Designing a minibinder against riboflavin kinase

The target is riboflavin kinase from Erysipelotrichia bacterium.

Target sequence: MEEKNNRLPIYETEGIVIHGRGNGKLLGMPTANLKIEDDMKLPKSGVYISRIYLDEQIFYGVTHIGRRPTIDDGKDISFETHILNFNKDIYGQKLKVQLFSKIRSIKRFAKLSSLFDQIKKDCAIAQEYWGIK

Starting binder, the initial baseline: MNMSMRELISAVRMYGYIDQEAEDFVREAKELGISVRDIKALAFILSRNARERGEDSPFDFGSEEAASAFVDRKVKEYQ

In silico complex, binder last:
Amino acid sequence: MEEKNNRLPIYETEGIVIHGRGNGKLLGMPTANLKIEDDMKLPKSGVYISRIYLDEQIFYGVTHIGRRPTIDDGKDISFETHILNFNKDIYGQKLKVQLFSKIRSIKRFAKLSSLFDQIKKDCAIAQEYWGIK
Amino acid sequence: MNMSMRELISAVRMYGYIDQEAEDFVREAKELGISVRDIKALAFILSRNARERGEDSPFDFGSEEAASAFVDRKVKEYQ
């Protein structure tokens, strides 16, 4: 049986965790946002299975790639990672994030419960991919 | 899989927005057992997410304070 941890990523980047756009006092736990300056090799927008290296530790998660118009008609790239089983503020820390498989394209949701259900499904797919709970 | 409400809210920051009317959102959130503080956070996040995508949103709150006030008002009406 092939070990899932030995799979090769389709994309890899390193960066310092930054604040996301429009963060407020009520937002709670931070996500791991990385600034992407060169999108030539960046995969298409979507939700991806990811592996994260921080402080010589390995974590697993789900990464969202988005491309958004800005007020000045430019494009803004979002690269945000939710780390599974993780509860630390890591703003300003350096991460390496590797992407493996696309879970799905970006989609709209009719209501809050549908959005929550999809988040849980995406995270469950990542957990199964890595063989973790 | 069990995700805490804090984990869910964190993930919502990257997932997008909903087409739900703001009053219906508050009612659903209360029915799901979500705290008033977390409902306020979700309202603001979802409004911000819609704006960032250039979409019209029933959650067009210009500030955290506006989102908080709306939620407080609707929670009182729901009770």
């Amino acid at each position: 049986m092939e070990e899932k941890n030995n799979r090769l990523p389709i994309y890899e980047t390193e960066g310092i965790v930054i604040h996301g756009r429009g963060n407020g006092k009520l937002l709670g736990m931070p996500t791991a946002n990385l600034k992407i300056e060169d999108d030539m090799k960046l995969p298409k927008s979507g939700v991806y299975i990811s592996r994260i290296y921080l402080d010589e530790q390995i974590f697993y998660g789900v990464t969202h790639i988005g491309r958004r118009p800005t007020i000045d008609d430019g494009k803004d790239i979002s690269f945000e990672t939710h780390i599974l089983n993780f509860n630390k503020d890591i703003y300003g820390q350096k991460l390496k994030v590797q992407l493996f498989s696309k879970i799905r394209s970006i989609k709209r949701f009719a209501k809050l419960s549908s959005l929550f259900d999809q988040i849980k499904k995406d995270c469950a797919i990542a957990q199964e991919y890595w063989g973790i709970k | 899989m069990n995700m805490s409400m804090r984990e869910l809210i964190s993930a919502v920051r990257m997932y997008g927005y909903i087409d739900q009317e703001a009053e219906d959102f508050v009612r659903e959130a209360k029915e799901l057992g979500i705290s008033v503080r977390d409902i306020k956070a979700l309202a603001f996040i979802l409004s911000r997410n819609a704006r960032e995508r250039g979409e019209d949103s029933p959650f067009d709150f210009g500030s955290e304070e506006a989102a908080s006030a709306f939620v407080d008002r609707k929670v009182k009406e729901y009770q």

All structures and binding outcomes here are computed predictions, with no affinity measurements behind them.

Q: Binder L32, in helix 2, only grazes target L112 and S113. What does L32M do?

A: Predicted binding is about the same, so the baseline stays. Methionine rests against target S113 and F116, but binder R53 loses its hydrogen bond to target H64, and gains and losses may cancel.

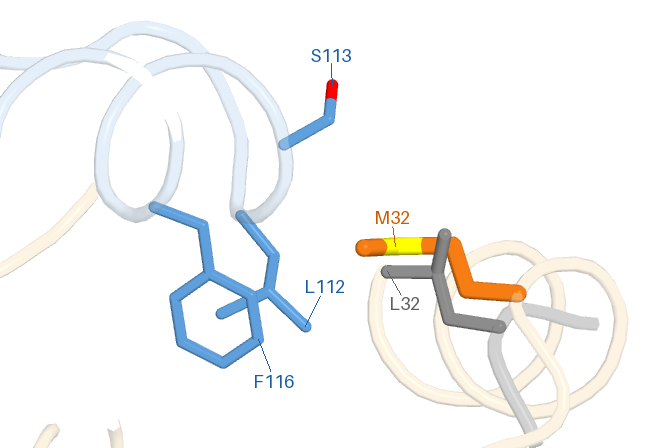
L32M near target L112, S113 and F116, with the old side chain gray, the new one orange and target residues blue. Here and below, any dashes link polar atoms that lie close in one sampled model; some don't hold up in repeat predictions, and the text doesn't count them.

Q: Binder E52 lies against target R21, E64 hydrogen-bonds to the backbone of target K25 and L26, and E65 has no steady partner. How does a variant with E52D, E64S and E65K compare?

A: Computed binding hardly moves, and the baseline stands. D52 adds a backbone hydrogen bond to target R68, S64 gives up its hydrogen bonds, and K65 stays unengaged. The bonds made by E64 appear dispensable.

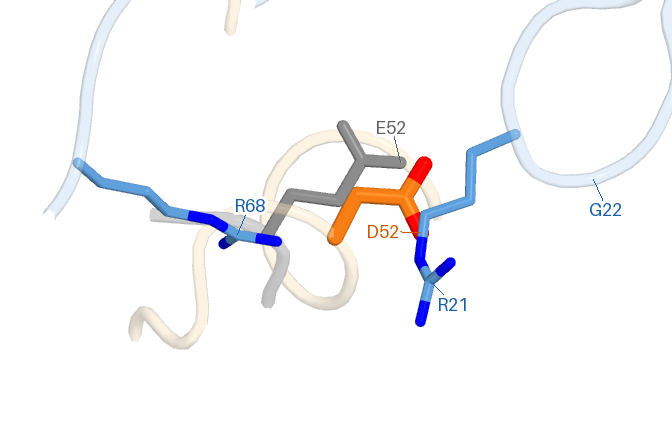
E52D with target R21, G22 and R68.

Q: Binder E7 brushes target H82, V12 contacts target L115 and F116, and A41 meets target L26. What follows from E7Q, V12I and A41V?

A: Predicted binding is weaker, and the variant is dropped. Q7 remains peripheral, V41 adds target L27, and I12 trades target F116 for I119. Position 12 may have little spare room, though any of these mutations could be responsible.

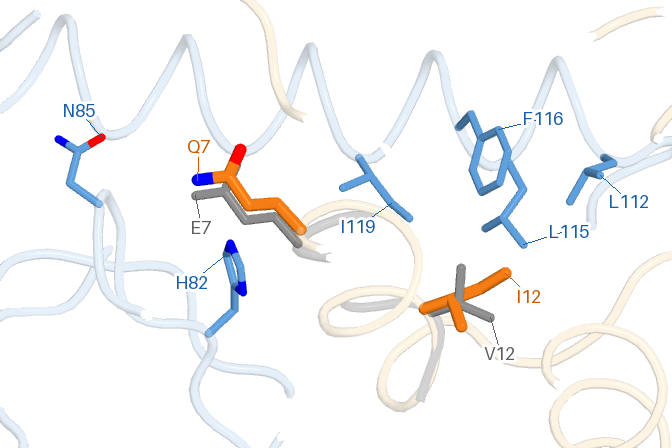
V12I and E7Q with target H82, L115, F116 and I119.

Q: Binder A41, in helix 3, sits against target L26. What is the effect of A41E alone?

A: Expected affinity is essentially unchanged, as is the baseline. E41 only skims target L27, while binder R53 gains a salt bridge to target E80. Position 41 seems exposed enough to accept a charge.

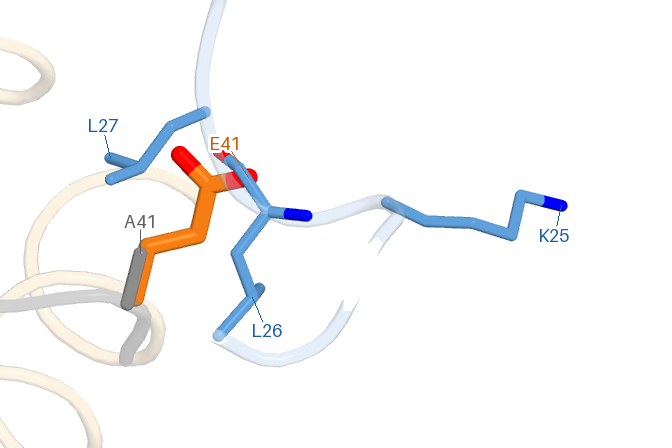
A41E beside target K25, L26 and L27.

Q: Binder Y17, in the loop after helix 1, leans on and hydrogen-bonds to target R108. L32 is near target L112 and S113, and A41 touches target L26. What happens with Y17S, L32M and A41E together?

A: Computed binding goes up, and this variant becomes the baseline. S17 lightly touches target F109, M32 reaches target S113 and F116, and E41 contacts target L26. Since L32M and A41E were each neutral alone, the gain may come from Y17S or from the combination. The contacts do not settle which.

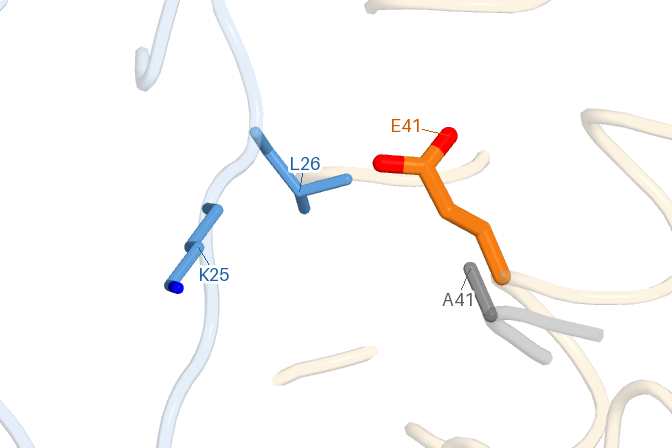
A41E with target K25 and L26.

Q: Binder L8 nestles among target F116, I119 and K120, R13 touches target L26, and L42 meets target F116. How do L8V, R13M and L42V fare?

A: This is a far poorer predicted binder and is discarded. It has no reliably modelled placement on the target, so its contacts are unknown. Shortening both leucines plausibly leaves gaps around target F116, but losing the arginine may also matter.

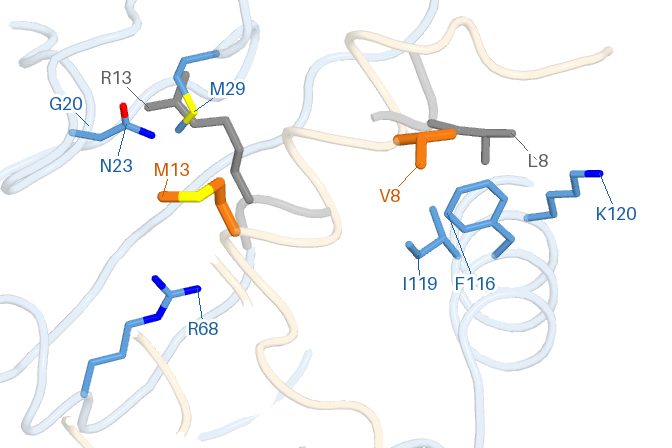
R13M and L8V with target N23, M29, F116, I119 and K120.

Q: Binder F25 rests on target L112, E28 hydrogen-bonds to target S113 and the L112 backbone, and L42 contacts target F116. What comes of F25L, E28D and L42A?

A: Computed binding goes down sharply, leaving the baseline in place. The binder's position is again too uncertain to assign contacts. Every replacement is smaller, so the binder may no longer reach the target helix carrying L112 and F116.

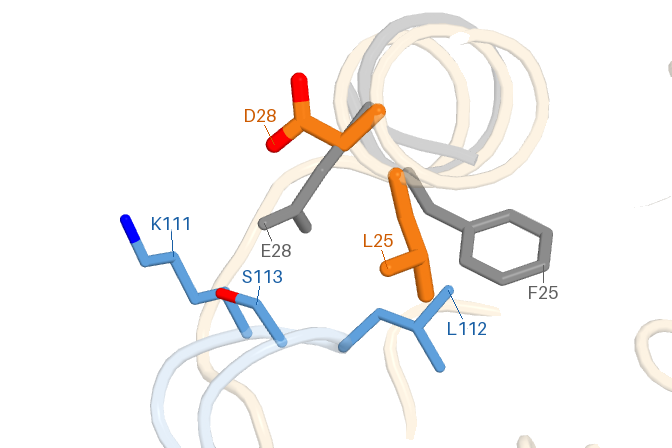
E28D and F25L, laid onto the earlier design's pose, near target K111, L112 and S113.

Q: Binder M3 lies along target I119, K120 and C123, while F25 and E28 engage the target around L112 and S113. What about M3Q, F25W and E28D?

A: Predicted binding is much weaker, and none is kept. W25 still touches target L112, but Q3 and D28 have no lasting partners. Polar glutamine may suit the largely nonpolar patch poorly, and aspartate is probably too short for glutamate's hydrogen bonds.

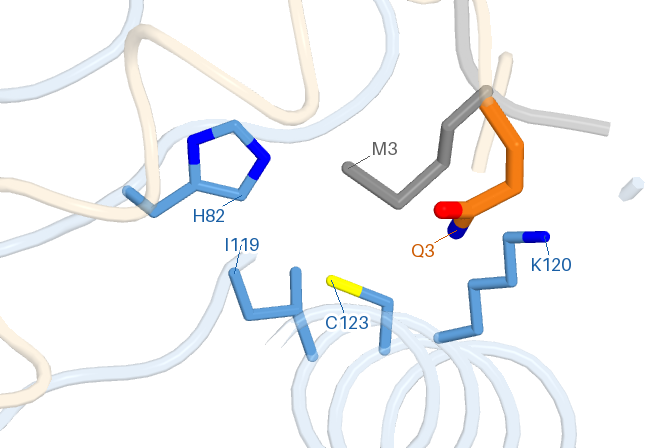
M3Q with target H82, I119, K120 and C123.

Q: Binder A11, in helix 1, faces target H82 and I119. What does A11L do?

A: The mutation is expected to enhance affinity and joins the baseline. Leucine keeps both partners and likely fills space that alanine left empty, burying more nonpolar surface. Nearby, binder Y15 shifts its contacts from target F109 and L115 to V47 and H64.

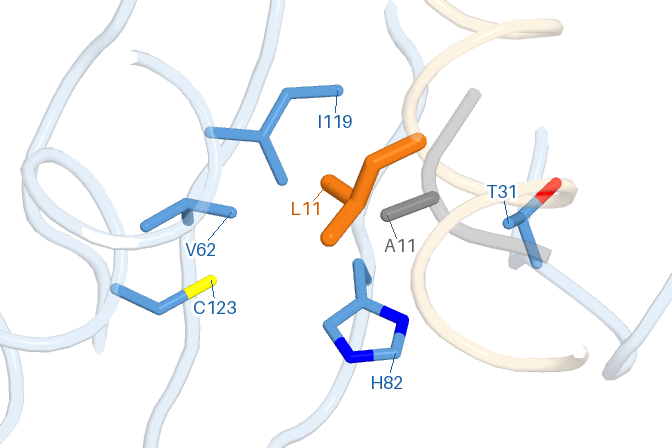
A11L among target T31, V62, H82, I119 and C123.

Q: Binder I9 grazes target L27, V12 sits on target L115 and F116, and I34 meets target F116. How does a variant with I9L, V12W and I34V compare?

A: Expected affinity falls steeply, so the baseline holds. L9 makes only glancing contacts and W12 keeps valine's partners, but V34 scarcely reaches target F116 and binder L42 loses it. Bulky tryptophan may wedge the surfaces apart, consistent with the V12I variant, though neither isolates position 12.

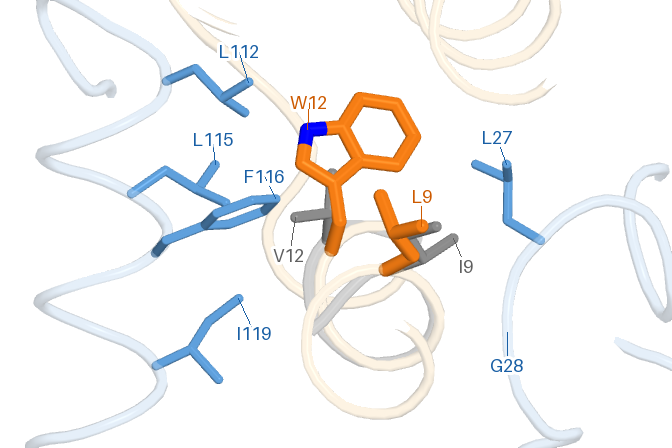
V12W and I9L with target L27, L112, L115, F116 and I119.

Q: Binder S10 hydrogen-bonds to the backbone of target M29, R13 touches target L27 and makes a backbone hydrogen bond with target R21, and F25 contacts target L112. What results from S10I, R13L and F25L?

A: The variant is a much poorer predicted binder and is set aside. I10 moves to target P30, while L13 and L25 keep target L27 and L112, respectively. The hydrogen bonds at positions 10 and 13 disappear, suggesting that this target loop prefers polar partners, although F25L could contribute.

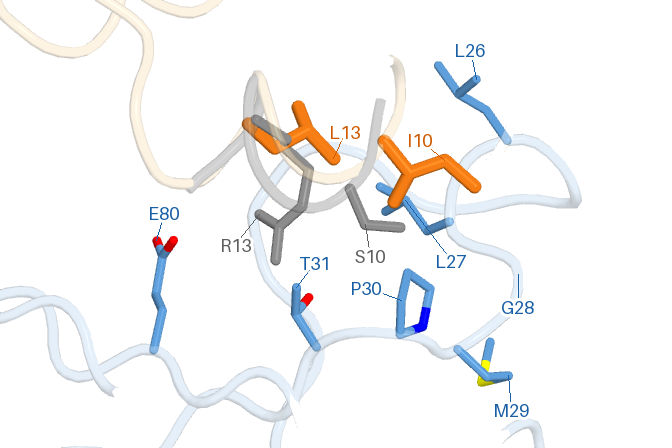
R13L and S10I beside target L27, M29, P30, T31 and E80.

Q: Binder Y15 contacts target V47, H64 and I119 and hydrogen-bonds to target D122. Q20 hydrogen-bonds to the backbone of target A110 and L112, and E41 brushes target L26. What do Y15I, Q20M and E41R do?

A: Predicted binding is stronger, and all three pass into the baseline. I15 loses the hydrogen bond but adds target I106, M20 lies against target A110 and K111 without glutamine's bonds, and R41 stays peripheral. A compact aliphatic residue may fit the mostly hydrophobic pocket at position 15 better, but no mutation here can be credited alone.

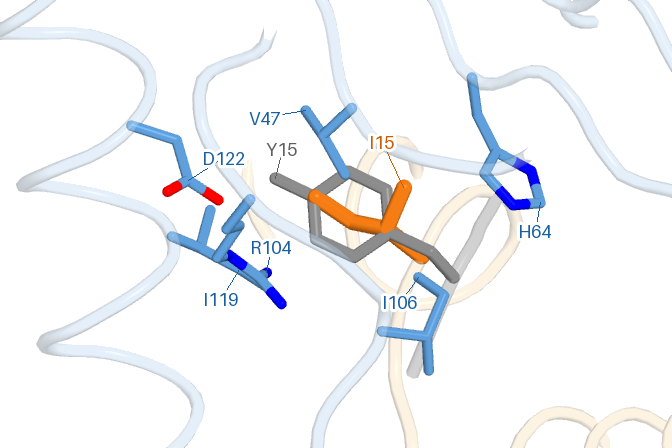
Y15I with target V47, H64, R104, I106, I119 and D122.

Q: Binder I9 now touches target M29. What is the effect of I9M?

A: Computed binding stays about level, and the baseline keeps isoleucine. M9 contacts target L27 instead, apparently exchanging one hydrophobic contact for a comparable one.

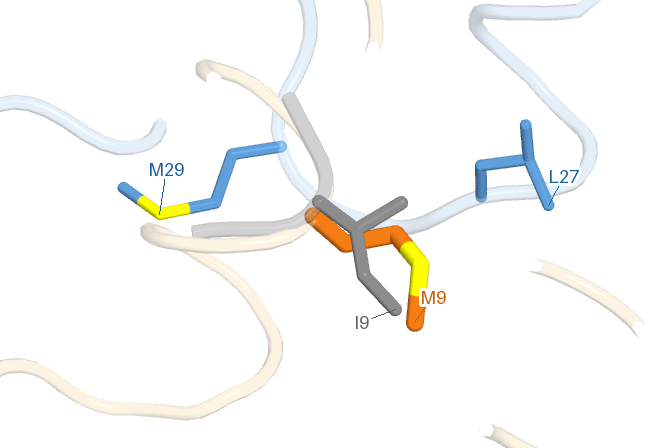
I9M near target L27 and M29.

Q: Binder D19 forms a salt bridge with target R108 and a backbone-to-backbone hydrogen bond with target F109. What happens with D19R?

A: Expected affinity changes little, and D19 stays. R19 puts a positive charge close to target R108, yet still lies against it and preserves the backbone bond. That bond probably matters more here than the charge does.

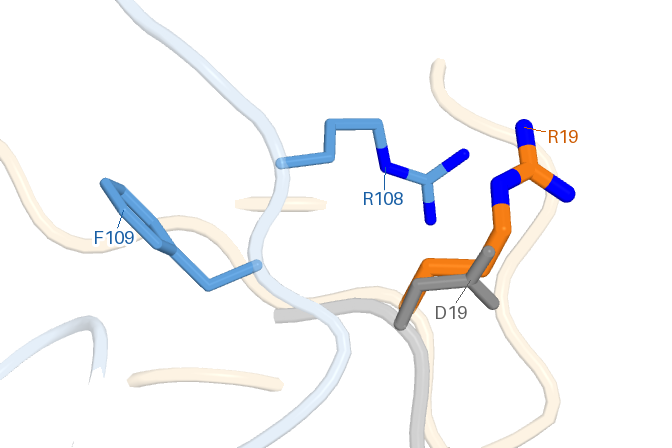
D19R with target R108 and F109.

Q: Binder E52 touches target R68 and forms a salt bridge with target R21. How does E52Q fare?

A: It is a similar predicted binder, so the baseline remains. Q52 loses the salt bridge and makes a backbone hydrogen bond to target R68. Exposed ion pairs often contribute little because water competes for both partners, which may apply here.

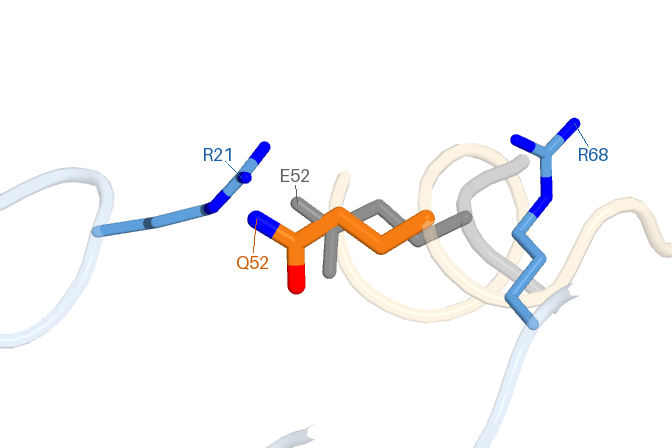
E52Q with target R21 and R68.

Q: Binder S17 and D19 both contact target R108 and pair their backbones with target F109, while E64 skims target K25, L26 and L27. What follows from S17Q, D19W and E64N?

A: Predicted binding is roughly unchanged, and the mutations are not adopted. Q17 adds target I106, W19 lies against target R108 without a salt bridge, and N64 disengages. Both backbone bonds survive, which may explain the tolerance for such different side chains.

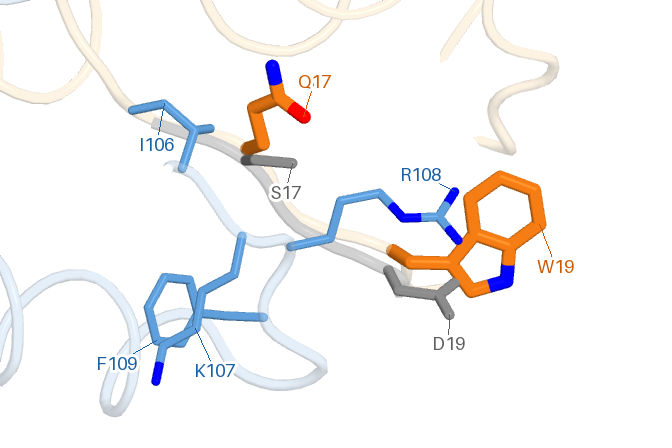
S17Q and D19W with target I106, K107, R108 and F109.

Q: Binder R13 hydrogen-bonds to the backbone of target M29, F44 has no steady partner, and E64 is at the rim near target L26. What do R13H, F44I and E64Q do?

A: They are expected to reduce affinity greatly and are not kept. H13 loses the hydrogen bond, I44 touches target L27, and Q64 remains marginal. Binder M14 also loses its backbone bond to target H64, and I15 loses target V47 and I106. Every variant replacing R13 fares badly, suggesting that its long, polar side chain helps seat helix 1, though it is never changed alone.

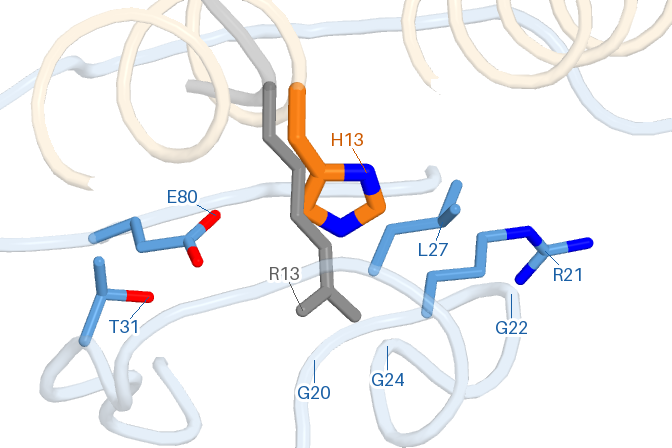
R13H with target R21, G24, L27, T31 and E80.

Q: Binder S10 now only brushes target M29, P30, T31 and H82. What does S10D do?

A: Computed binding is much the same, and the baseline keeps serine. D10 hydrogen-bonds to target H82, but the bond may only repay the cost of taking a carboxylate partly out of water.

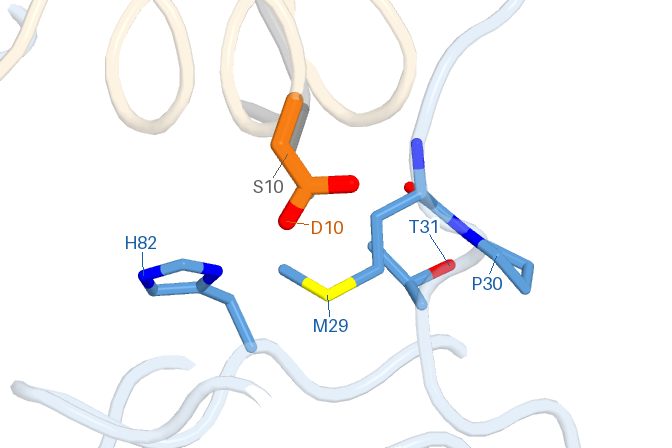
S10D with target M29, P30, T31 and H82.

The best design is the baseline carrying A11L, Y15I, Y17S, Q20M, L32M and A41R. It is a far better predicted binder than the start, with a confidently modelled interface.

Final sequence: MNMSMRELISLVRMIGSIDMEAEDFVREAKEMGISVRDIKRLAFILSRNARERGEDSPFDFGSEEAASAFVDRKVKEYQ

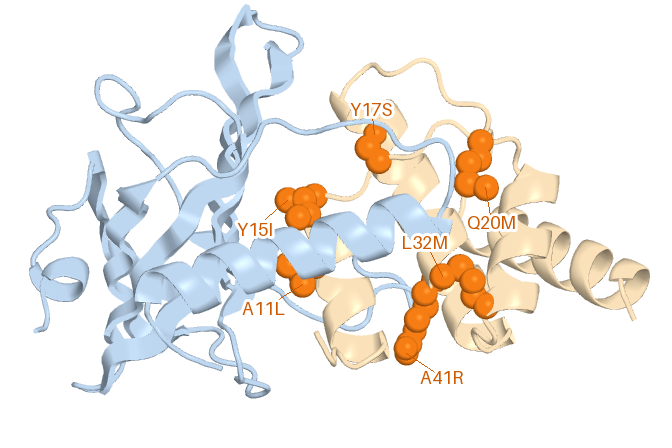
The whole final complex, with the target pale blue, the binder pale orange and side chains that differ from the start as orange spheres.

The predictions favor a hydrophobic face on binder helix 1. Leucine at 11, against target H82 and I119, is the only single mutation that improves computed binding. Beside it, M14 spans target V62, H64 and E80 through H82, and I15 sits among target V47, I106 and I119. Binder M3, L8, V12, F25, M32, I34 and L42 cover the target helix from L112 to C123.

Among polar residues, the predictions favor keeping binder R13 by the target M29 backbone and E28 by target L112 and S113. Binder positions 17 and 19 accept varied side chains while their backbones pair with target F109, and charge seems to matter little at binder positions 10, 19, 41, 52 and 64.

The changes to avoid, all inferred from variants with several mutations, are enlarging binder V12, shortening L8, E28, I34 or L42, making M3 polar, and replacing R13 or F25.